A tryptophan side chain, large, flat and able to donate a hydrogen bond, marked a loop at the binding site of the target, a type 11 methyltransferase from Gammaproteobacteria. The binder was a 120-residue nanobody. All structures and changes in binding were computed, and none was measured.

Target sequence: MTDGEGITYRCEDLQNLTLAANSCELVYSSLALHYLPDIAPLLATVYRALTPGGVLVFSAEHPIYTAPLQQGWRLDENGQKSWPVSHYQQEGERISNWFADGVKKQHRKLGSWINALVAAGLVIEHVDEWGPTAEQIAANPALDEEKERPMIFLLRARKPA

Starting nanobody: QVQLQESGGGLVQPGGSLRLSCAASGSFLIVLAMGWYRQAPGKQREQVATIISDIGTDYADSVKGRFTISRDNAKNTVYLQMNSLKPEDTAVYYCNAEPLFPDPRSRHSWGQGTQVTVSS

This is the structural model for those sequences.
Amino acid sequence: MTDGEGITYRCEDLQNLTLAANSCELVYSSLALHYLPDIAPLLATVYRALTPGGVLVFSAEHPIYTAPLQQGWRLDENGQKSWPVSHYQQEGERISNWFADGVKKQHRKLGSWINALVAAGLVIEHVDEWGPTAEQIAANPALDEEKERPMIFLLRARKPA
Amino acid sequence: QVQLQESGGGLVQPGGSLRLSCAASGSFLIVLAMGWYRQAPGKQREQVATIISDIGTDYADSVKGRFTISRDNAKNTVYLQMNSLKPEDTAVYYCNAEPLFPDPRSRHSWGQGTQVTVSS
Repeated sequence: MTDGEGITYRCEDLQNLTLAANSCELVYSSLALHYLPDIAPLLATVYRALTPGGVLVFSAEHPIYTAPLQQGWRLDENGQKSWPVSHYQQEGERISNWFADGVKKQHRKLGSWINALVAAGLVIEHVDEWGPTAEQIAANPALDEEKERPMIFLLRARKPA
Repeated sequence: QVQLQESGGGLVQPGGSLRLSCAASGSFLIVLAMGWYRQAPGKQREQVATIISDIGTDYADSVKGRFTISRDNAKNTVYLQMNSLKPEDTAVYYCNAEPLFPDPRSRHSWGQGTQVTVSS
């Protein structure tokens, strides 16, 4: 929470992160892990840093969202939006211009996310594939398209006690 | 452009209770995480409690068991119930909110804070 911007500055900074063993009851990562080419070293670092029974909570861009090589809605003849999930099986680099041109991110299949957490020894407790509520859409109609597919997921995983 | 307004502070005797509120408003974005931080005179701002969507809460060791964070997502409002207050809880309490879709050009803003004073 505090100074999260310093941690997400560069992907190599996260890959080189060190934490004292058994020092954290909660590790929180917001929208950062999808920039790492390989999350296994970071997950191992997090596992060692968590106290027994401690949790990792993170948010990341969803595999459905990251899959296409060219992101964007497709409109059919009736004006209905769909999100192409093309190239889903092709993991690896994707280019994003969301807030700055040429930002590199990584597409991982759902299984790759799950298996990385399992291999690190973490127990997945909850996954939230975020979508807006009707109340949120009423307050901000630009969110209406977000009901069609999850852009982001949140996940809680626990180090066994 | 998220505006954060803290309220509910005040003067209270040791052992007393207060409930802080923080409402997020303005160019309203979906808020992923909300939290409370505090800063005593001459000290660095420290985390007190954080709530992340409906999937996680975290508390500083010094307040565990005495403070409870909760949120009302429909109102984008976070609450901090502070029980069994001690003089060392005296500080200005600040709310922080993390939007779901951060824009690097958008700064997280801190409100003016709300003073909590625990003294006899």

Residues were numbered sequentially along each chain, without an antibody scheme. Mutations always refer to the binder, and each mutant was compared with the baseline, the best design up to that point.

## Mutant 1

L32D+L100N was predicted to impair binding, and no reliable complex emerged. The binder's Leu32 (CDR1) had rested on target Leu154, and its Leu100 (CDR3) on target Trp130 and Ile152. Polar replacements probably suited these hydrophobic surfaces poorly, although their separate effects were unknown.

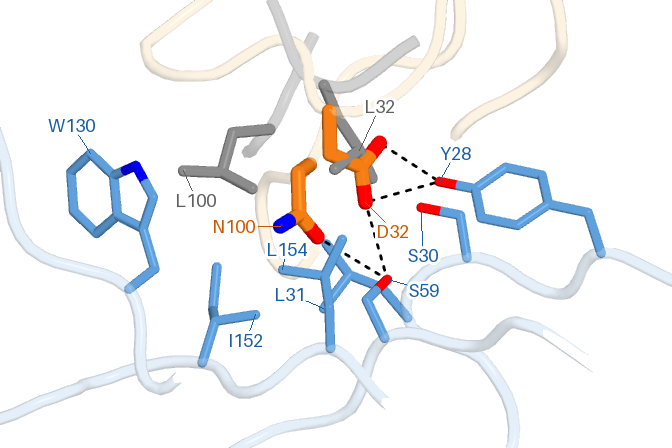
L32D+L100N near target Trp130, Ile152 and Leu154, with old side chains in gray, new ones in orange and target residues in blue. Here and below, any dashes link polar atoms that lie close in one sampled model; some don't hold up in repeat predictions, and the text doesn't count them.

## Mutant 2

With I52L in CDR2, predicted affinity fell and the binder could not be placed with confidence. Ile52 had lain against target Tyr28 and Val57. Leucine is equally hydrophobic but branches farther from the backbone, which may have mattered in this background.

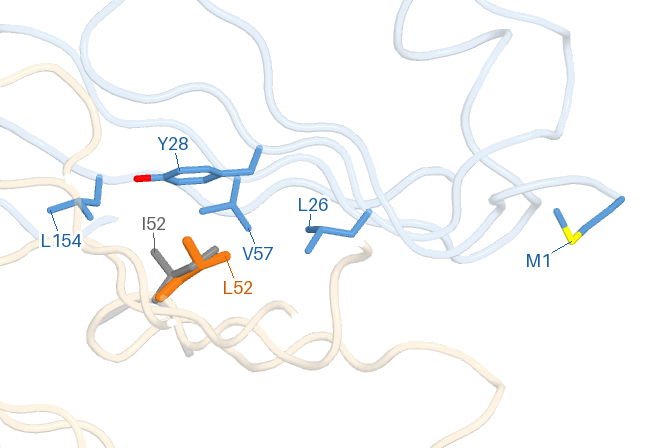
I52L beside target Leu26, Tyr28 and Val57.

## Mutant 3

I30P in CDR1 left predicted binding about the same. Proline kept isoleucine's contacts with target Trp130 and Leu143 but lost Gln136, and binder Glu98 stopped packing against target Tyr28. The full isoleucine side chain seemed dispensable, and the starting design remained the baseline.

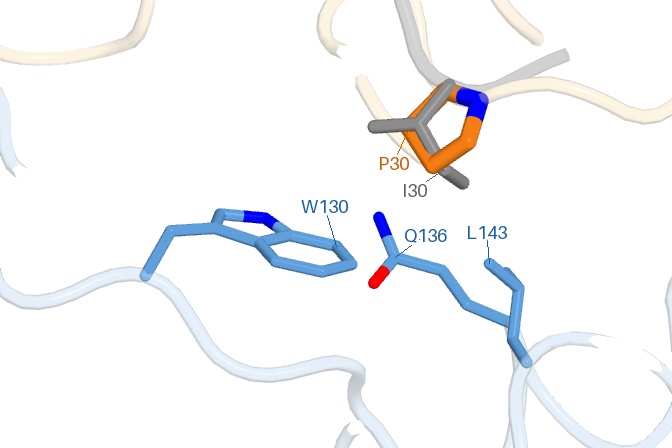
I30P with target Trp130, Gln136 and Leu143.

## Mutant 4

The I55D+L100F mutant was predicted to bind worse and had no dependable pose. Ile55 (CDR2) had contacted target Val57, His126 and Leu154, with a backbone hydrogen bond to Arg156. Aspartate may have brought charge onto a largely nonpolar patch, or phenylalanine may have fitted poorly in Leu100's place against target Trp130 and Ile152.

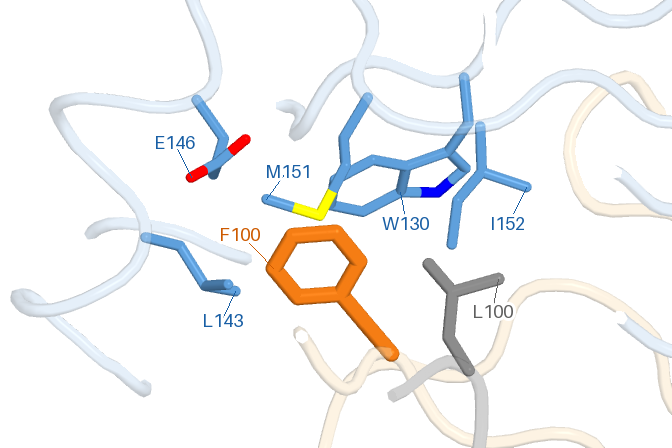
L100F near target Trp130, Met151 and Ile152.

## Mutant 5

G56F in CDR2 was predicted to improve binding greatly and became the baseline. Glycine had made no steady contact, whereas phenylalanine covered target Leu26, Val55 and Val57. Burying this hydrophobic strand surface was the likely benefit.

The pose also shifted. Binder Leu32 and Leu100 reached target Leu31, while Leu32 left target Leu154 and binder Ile30 left target Gln136 and Leu143.

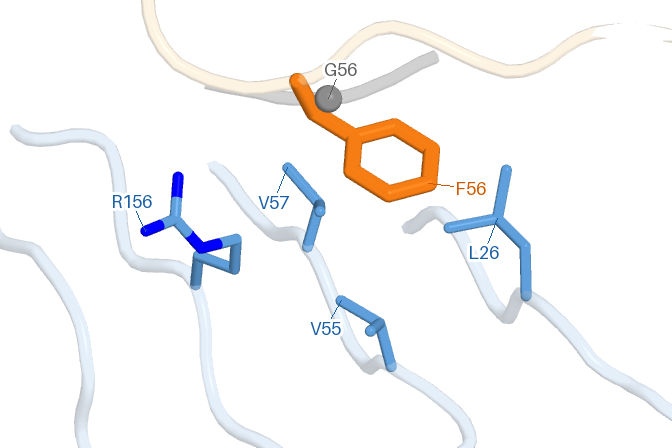
G56F with target Leu26, Val55 and Val57.

## Mutant 6

F28M in CDR1 lowered predicted affinity. Phenylalanine had only grazed target Asn140, while methionine settled against Ala142 and Leu143. Binder Leu32 and Leu100 left target Leu31 for Leu154 and Trp130, respectively, and binder Ile30 regained target Leu143. These exchanges offered no clear explanation for the decline.

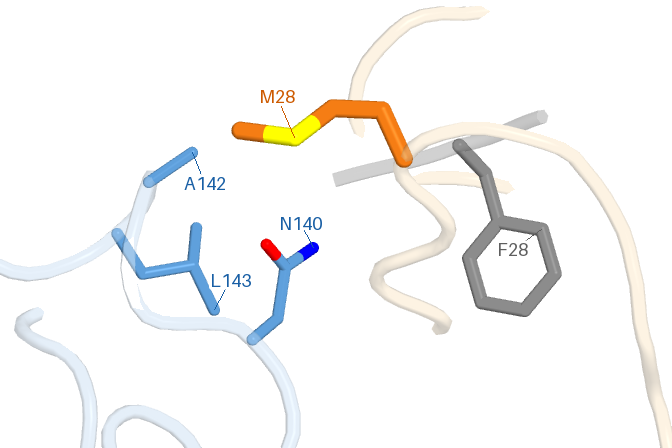
F28M near target Asn140, Ala142 and Leu143.

## Mutant 7

I52F+R107M was predicted to bind worse. Phe52 kept target Tyr28 but traded Val57 for Leu26. In CDR3, Arg107 had hydrogen-bonded to the backbone of target Ser30, and methionine made no lasting contact. Among other rearrangements, binder Ala33 lost target Tyr28. Either the bulkier ring or the missing bond could have been responsible.

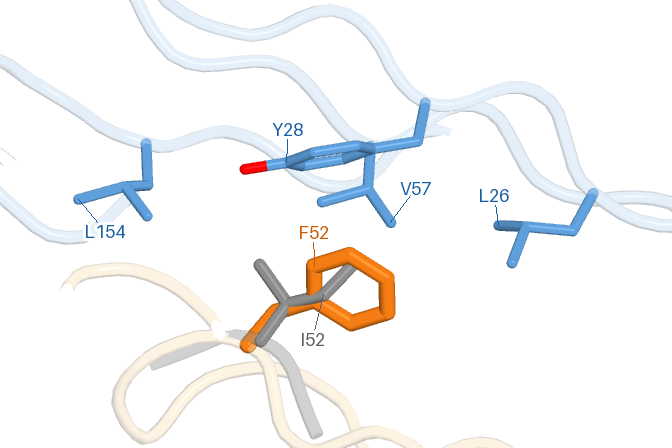
I52F beside target Leu26, Tyr28 and Val57.

## Mutant 8

For I52T+E98P, predicted affinity fell sharply, with no credible pose. Binder Glu98 (CDR3) had hydrogen-bonded to target Tyr28 and Ser30, which a proline side chain cannot do. Threonine also offered less hydrophobic surface to target Tyr28 and Val57. The pair may therefore have weakened two contacts with the same tyrosine.

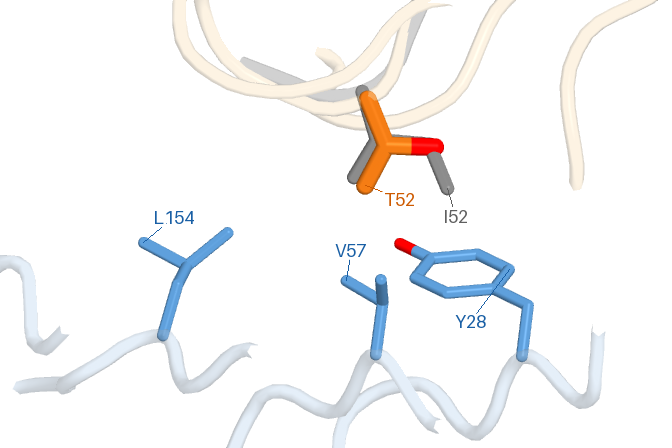
I52T, laid onto the earlier design's pose, with target Tyr28, Val57 and Leu154.

## Mutant 9

P99V+P104A, both in CDR3, was predicted to improve binding and was carried forward. Position 99 had no steady contact before or after. Pro104 had rested on target Phe99, whereas Ala104 met target Glu61, Tyr65 and Met151.

In the shifted pose, binder Leu29, Ile30 and Leu100 gained target Met151, Leu143 and Trp130, respectively, while contacts with target Leu31 and that of binder Ala33 with target Tyr28 were lost. Removing two rigid prolines may have let the loop settle differently, but neither mutation was tested alone.

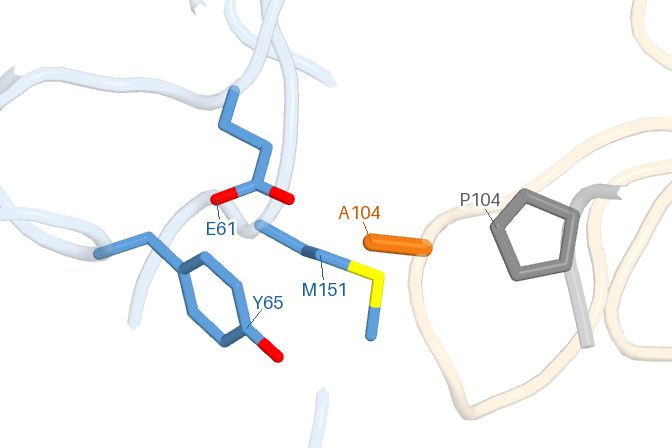
P104A with target Glu61, Tyr65 and Met151, the old binder laid onto the new pose.

## Mutant 10

I30S+F56Q raised predicted affinity and became the baseline. Binder Ser30 lost target Leu143 but stayed against Trp130 and added a hydrogen bond to it, and binder Leu29 gained contact with the same tryptophan. Gln56 still covered target Leu26 and Val57, though not Val55. Binder Ser53 and Ile55 left target Leu154, and Leu100 left target Met151.

The new bond may have helped, but the two mutations could not be separated. Position 56 evidently did not need an aromatic ring.

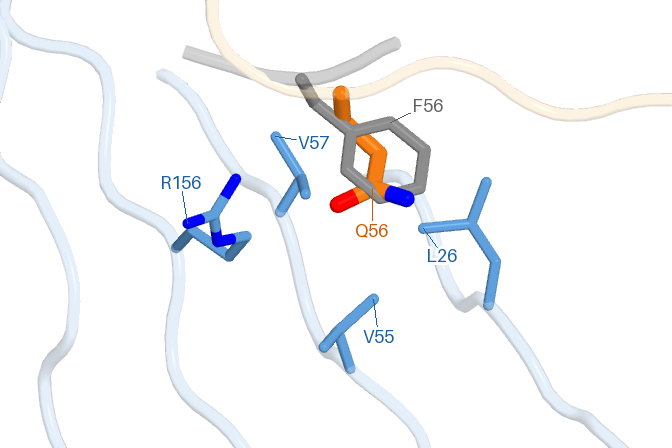
F56Q with target Leu26, Val55 and Val57.

## Mutant 11

E98W+S106Y, in CDR3, was predicted to impair binding severely and gave no trustworthy complex. Tryptophan removed the carboxylate that had bonded to target Tyr28 and Ser30. Tyrosine replaced a serine that had only brushed target Ser30 and Leu31. Lost hydrogen bonds, crowding by two large rings, or both were plausible causes.

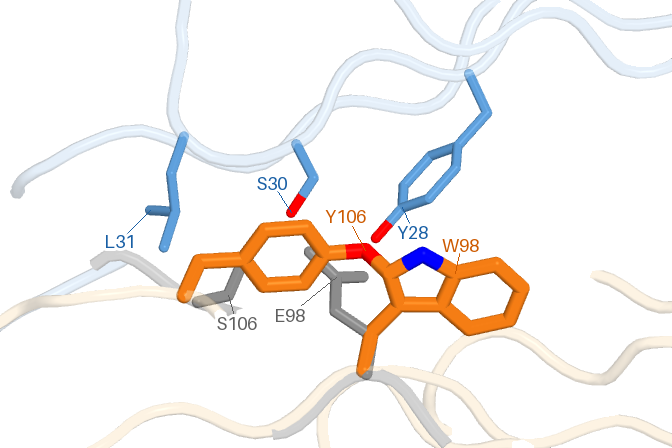
E98W+S106Y near target Tyr28, Ser30 and Leu31.

## Mutant 12

The CDR1 mutant F28L+L32V was predicted to bind worse. Position 28 stayed in marginal contact with target Asn140. Leu32 had sat against target Ile152, but the shorter valine only skimmed Tyr28, Ile152 and Leu154. Looser packing was a reasonable explanation, although the loss of binder Phe28 could also have contributed.

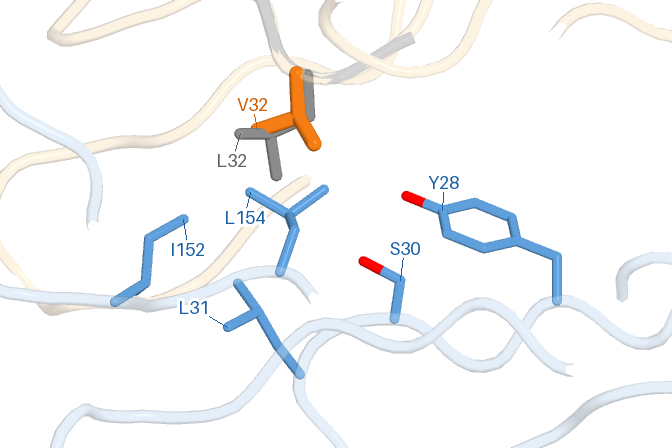
L32V near target Tyr28, Ile152 and Leu154.

## Mutant 13

I52L+D103E made little difference to predicted affinity and was not retained. Leu52 kept target Tyr28 and Val57 and added Leu26. Glu103 (CDR3) stayed against target Trp98 and added a hydrogen bond to it, while binder Glu98 stopped packing on target Tyr28. Given mutant 2, either the altered background tolerated leucine or Glu103 offset its cost.

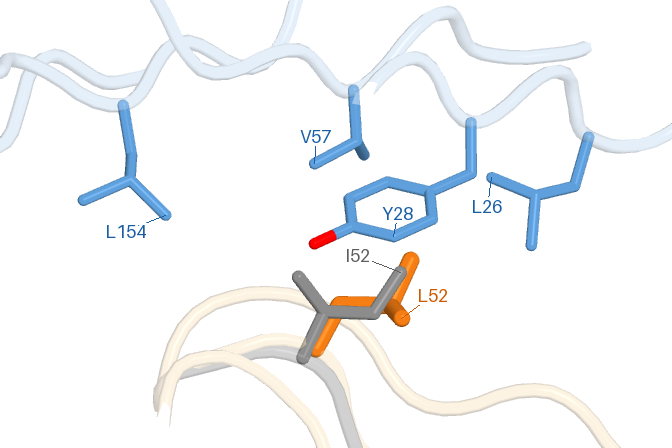
I52L with target Leu26, Tyr28 and Val57.

## Mutant 14

With I52W+P102V, predicted affinity fell. Trp52 added target Leu26 to Tyr28 and Val57, and Val102 (CDR3) rested on target Trp98, which proline had only grazed. Binder Ile55 gained packing against target Leu154, Leu155 and Arg156, but Leu100 lost target Trp130. That loss may have outweighed the added contacts.

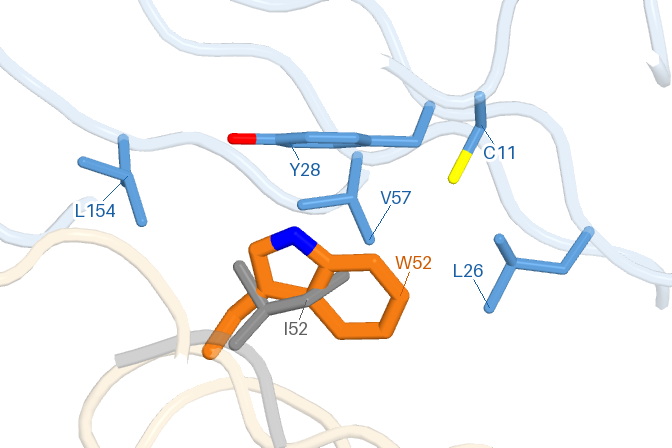
I52W beside target Leu26, Tyr28 and Val57.

## Mutant 15

Predicted binding was essentially unchanged by P102G+A104S, and the baseline stood. Gly102, like proline, made only glancing contacts. Ser104 kept alanine's contacts with target Glu61 and Met151, added Tyr65 and hydrogen-bonded to Glu61. The bond may have done little more than replace bonds to water.

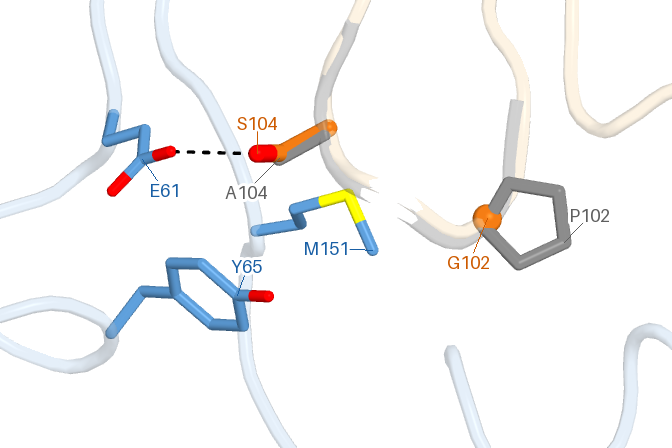
P102G+A104S near target Glu61, Tyr65 and Met151.

## Mutant 16

L29Y+S30N, in CDR1, was predicted to bind about as well as the baseline. Tyr29 touched the same target residues as leucine: Trp130, Leu143, Glu146 and Met151. Asn30 stayed against Trp130 without serine's hydrogen bond. Elsewhere, binder Phe28 gained a backbone hydrogen bond to target Asn140, and Ile52 and Ile55 reached target Leu154, while Ser53 lost its bond to target Asp128. Gains and losses may have balanced.

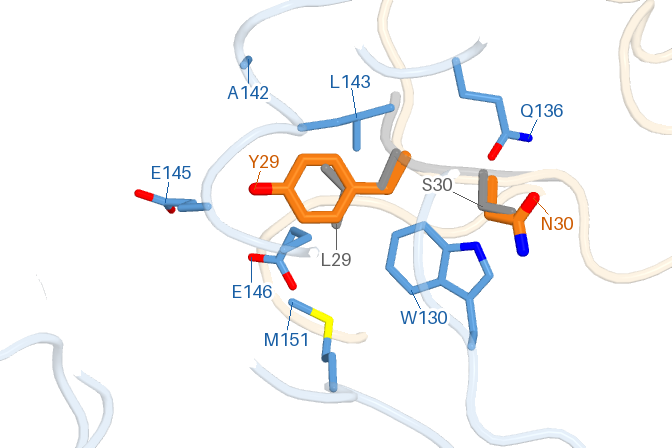
L29Y+S30N with target Trp130, Leu143, Glu146 and Met151.

## Final design and target preferences

Mutant 10 was the best design overall, differing from the start by I30S+G56Q+P99V+P104A. It was predicted to bind far better than the starting nanobody, with a confidently modelled interface.

Final nanobody: QVQLQESGGGLVQPGGSLRLSCAASGSFLSVLAMGWYRQAPGKQREQVATIISDIQTDYADSVKGRFTISRDNAKNTVYLQMNSLKPEDTAVYYCNAEVLFPDARSRHSWGQGTQVTVSS

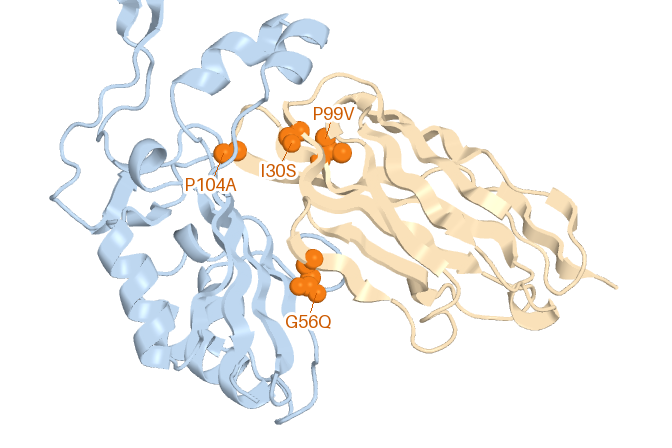
The final complex, with the target in pale blue, the binder in pale orange and side chains that differ from the start as orange spheres.

The predictions favored covering two hydrophobic regions of the target. On the strands, Leu26 and Val57 suited a substantial side chain at binder position 56, with phenylalanine or glutamine in place of glycine. Binder Ile52 lay on target Tyr28 and Val57, and Ile55 on target His126. In the second region, around target Trp130, Met151 and Ile152, the binder used leucines at 29, 32 and 100, with tyrosine tolerated at 29. Position 30 accepted smaller or polar residues.

The modelled interface also favored a glutamate at binder position 98, bonded to target Tyr28 and Ser30. CDR3 fared well with a small alanine or serine at 104, against target Glu61 and Met151, in designs that also carried Val99.

The predictions argued against replacing binder Glu98 or Leu100, placing aspartate at 32 or 55, shortening Leu32 and putting aromatic rings at 52, although all of this evidence came from paired mutations. Replacing binder Phe28 was also disfavored despite its slight contact, and extra contacts or hydrogen bonds did not reliably raise predicted affinity.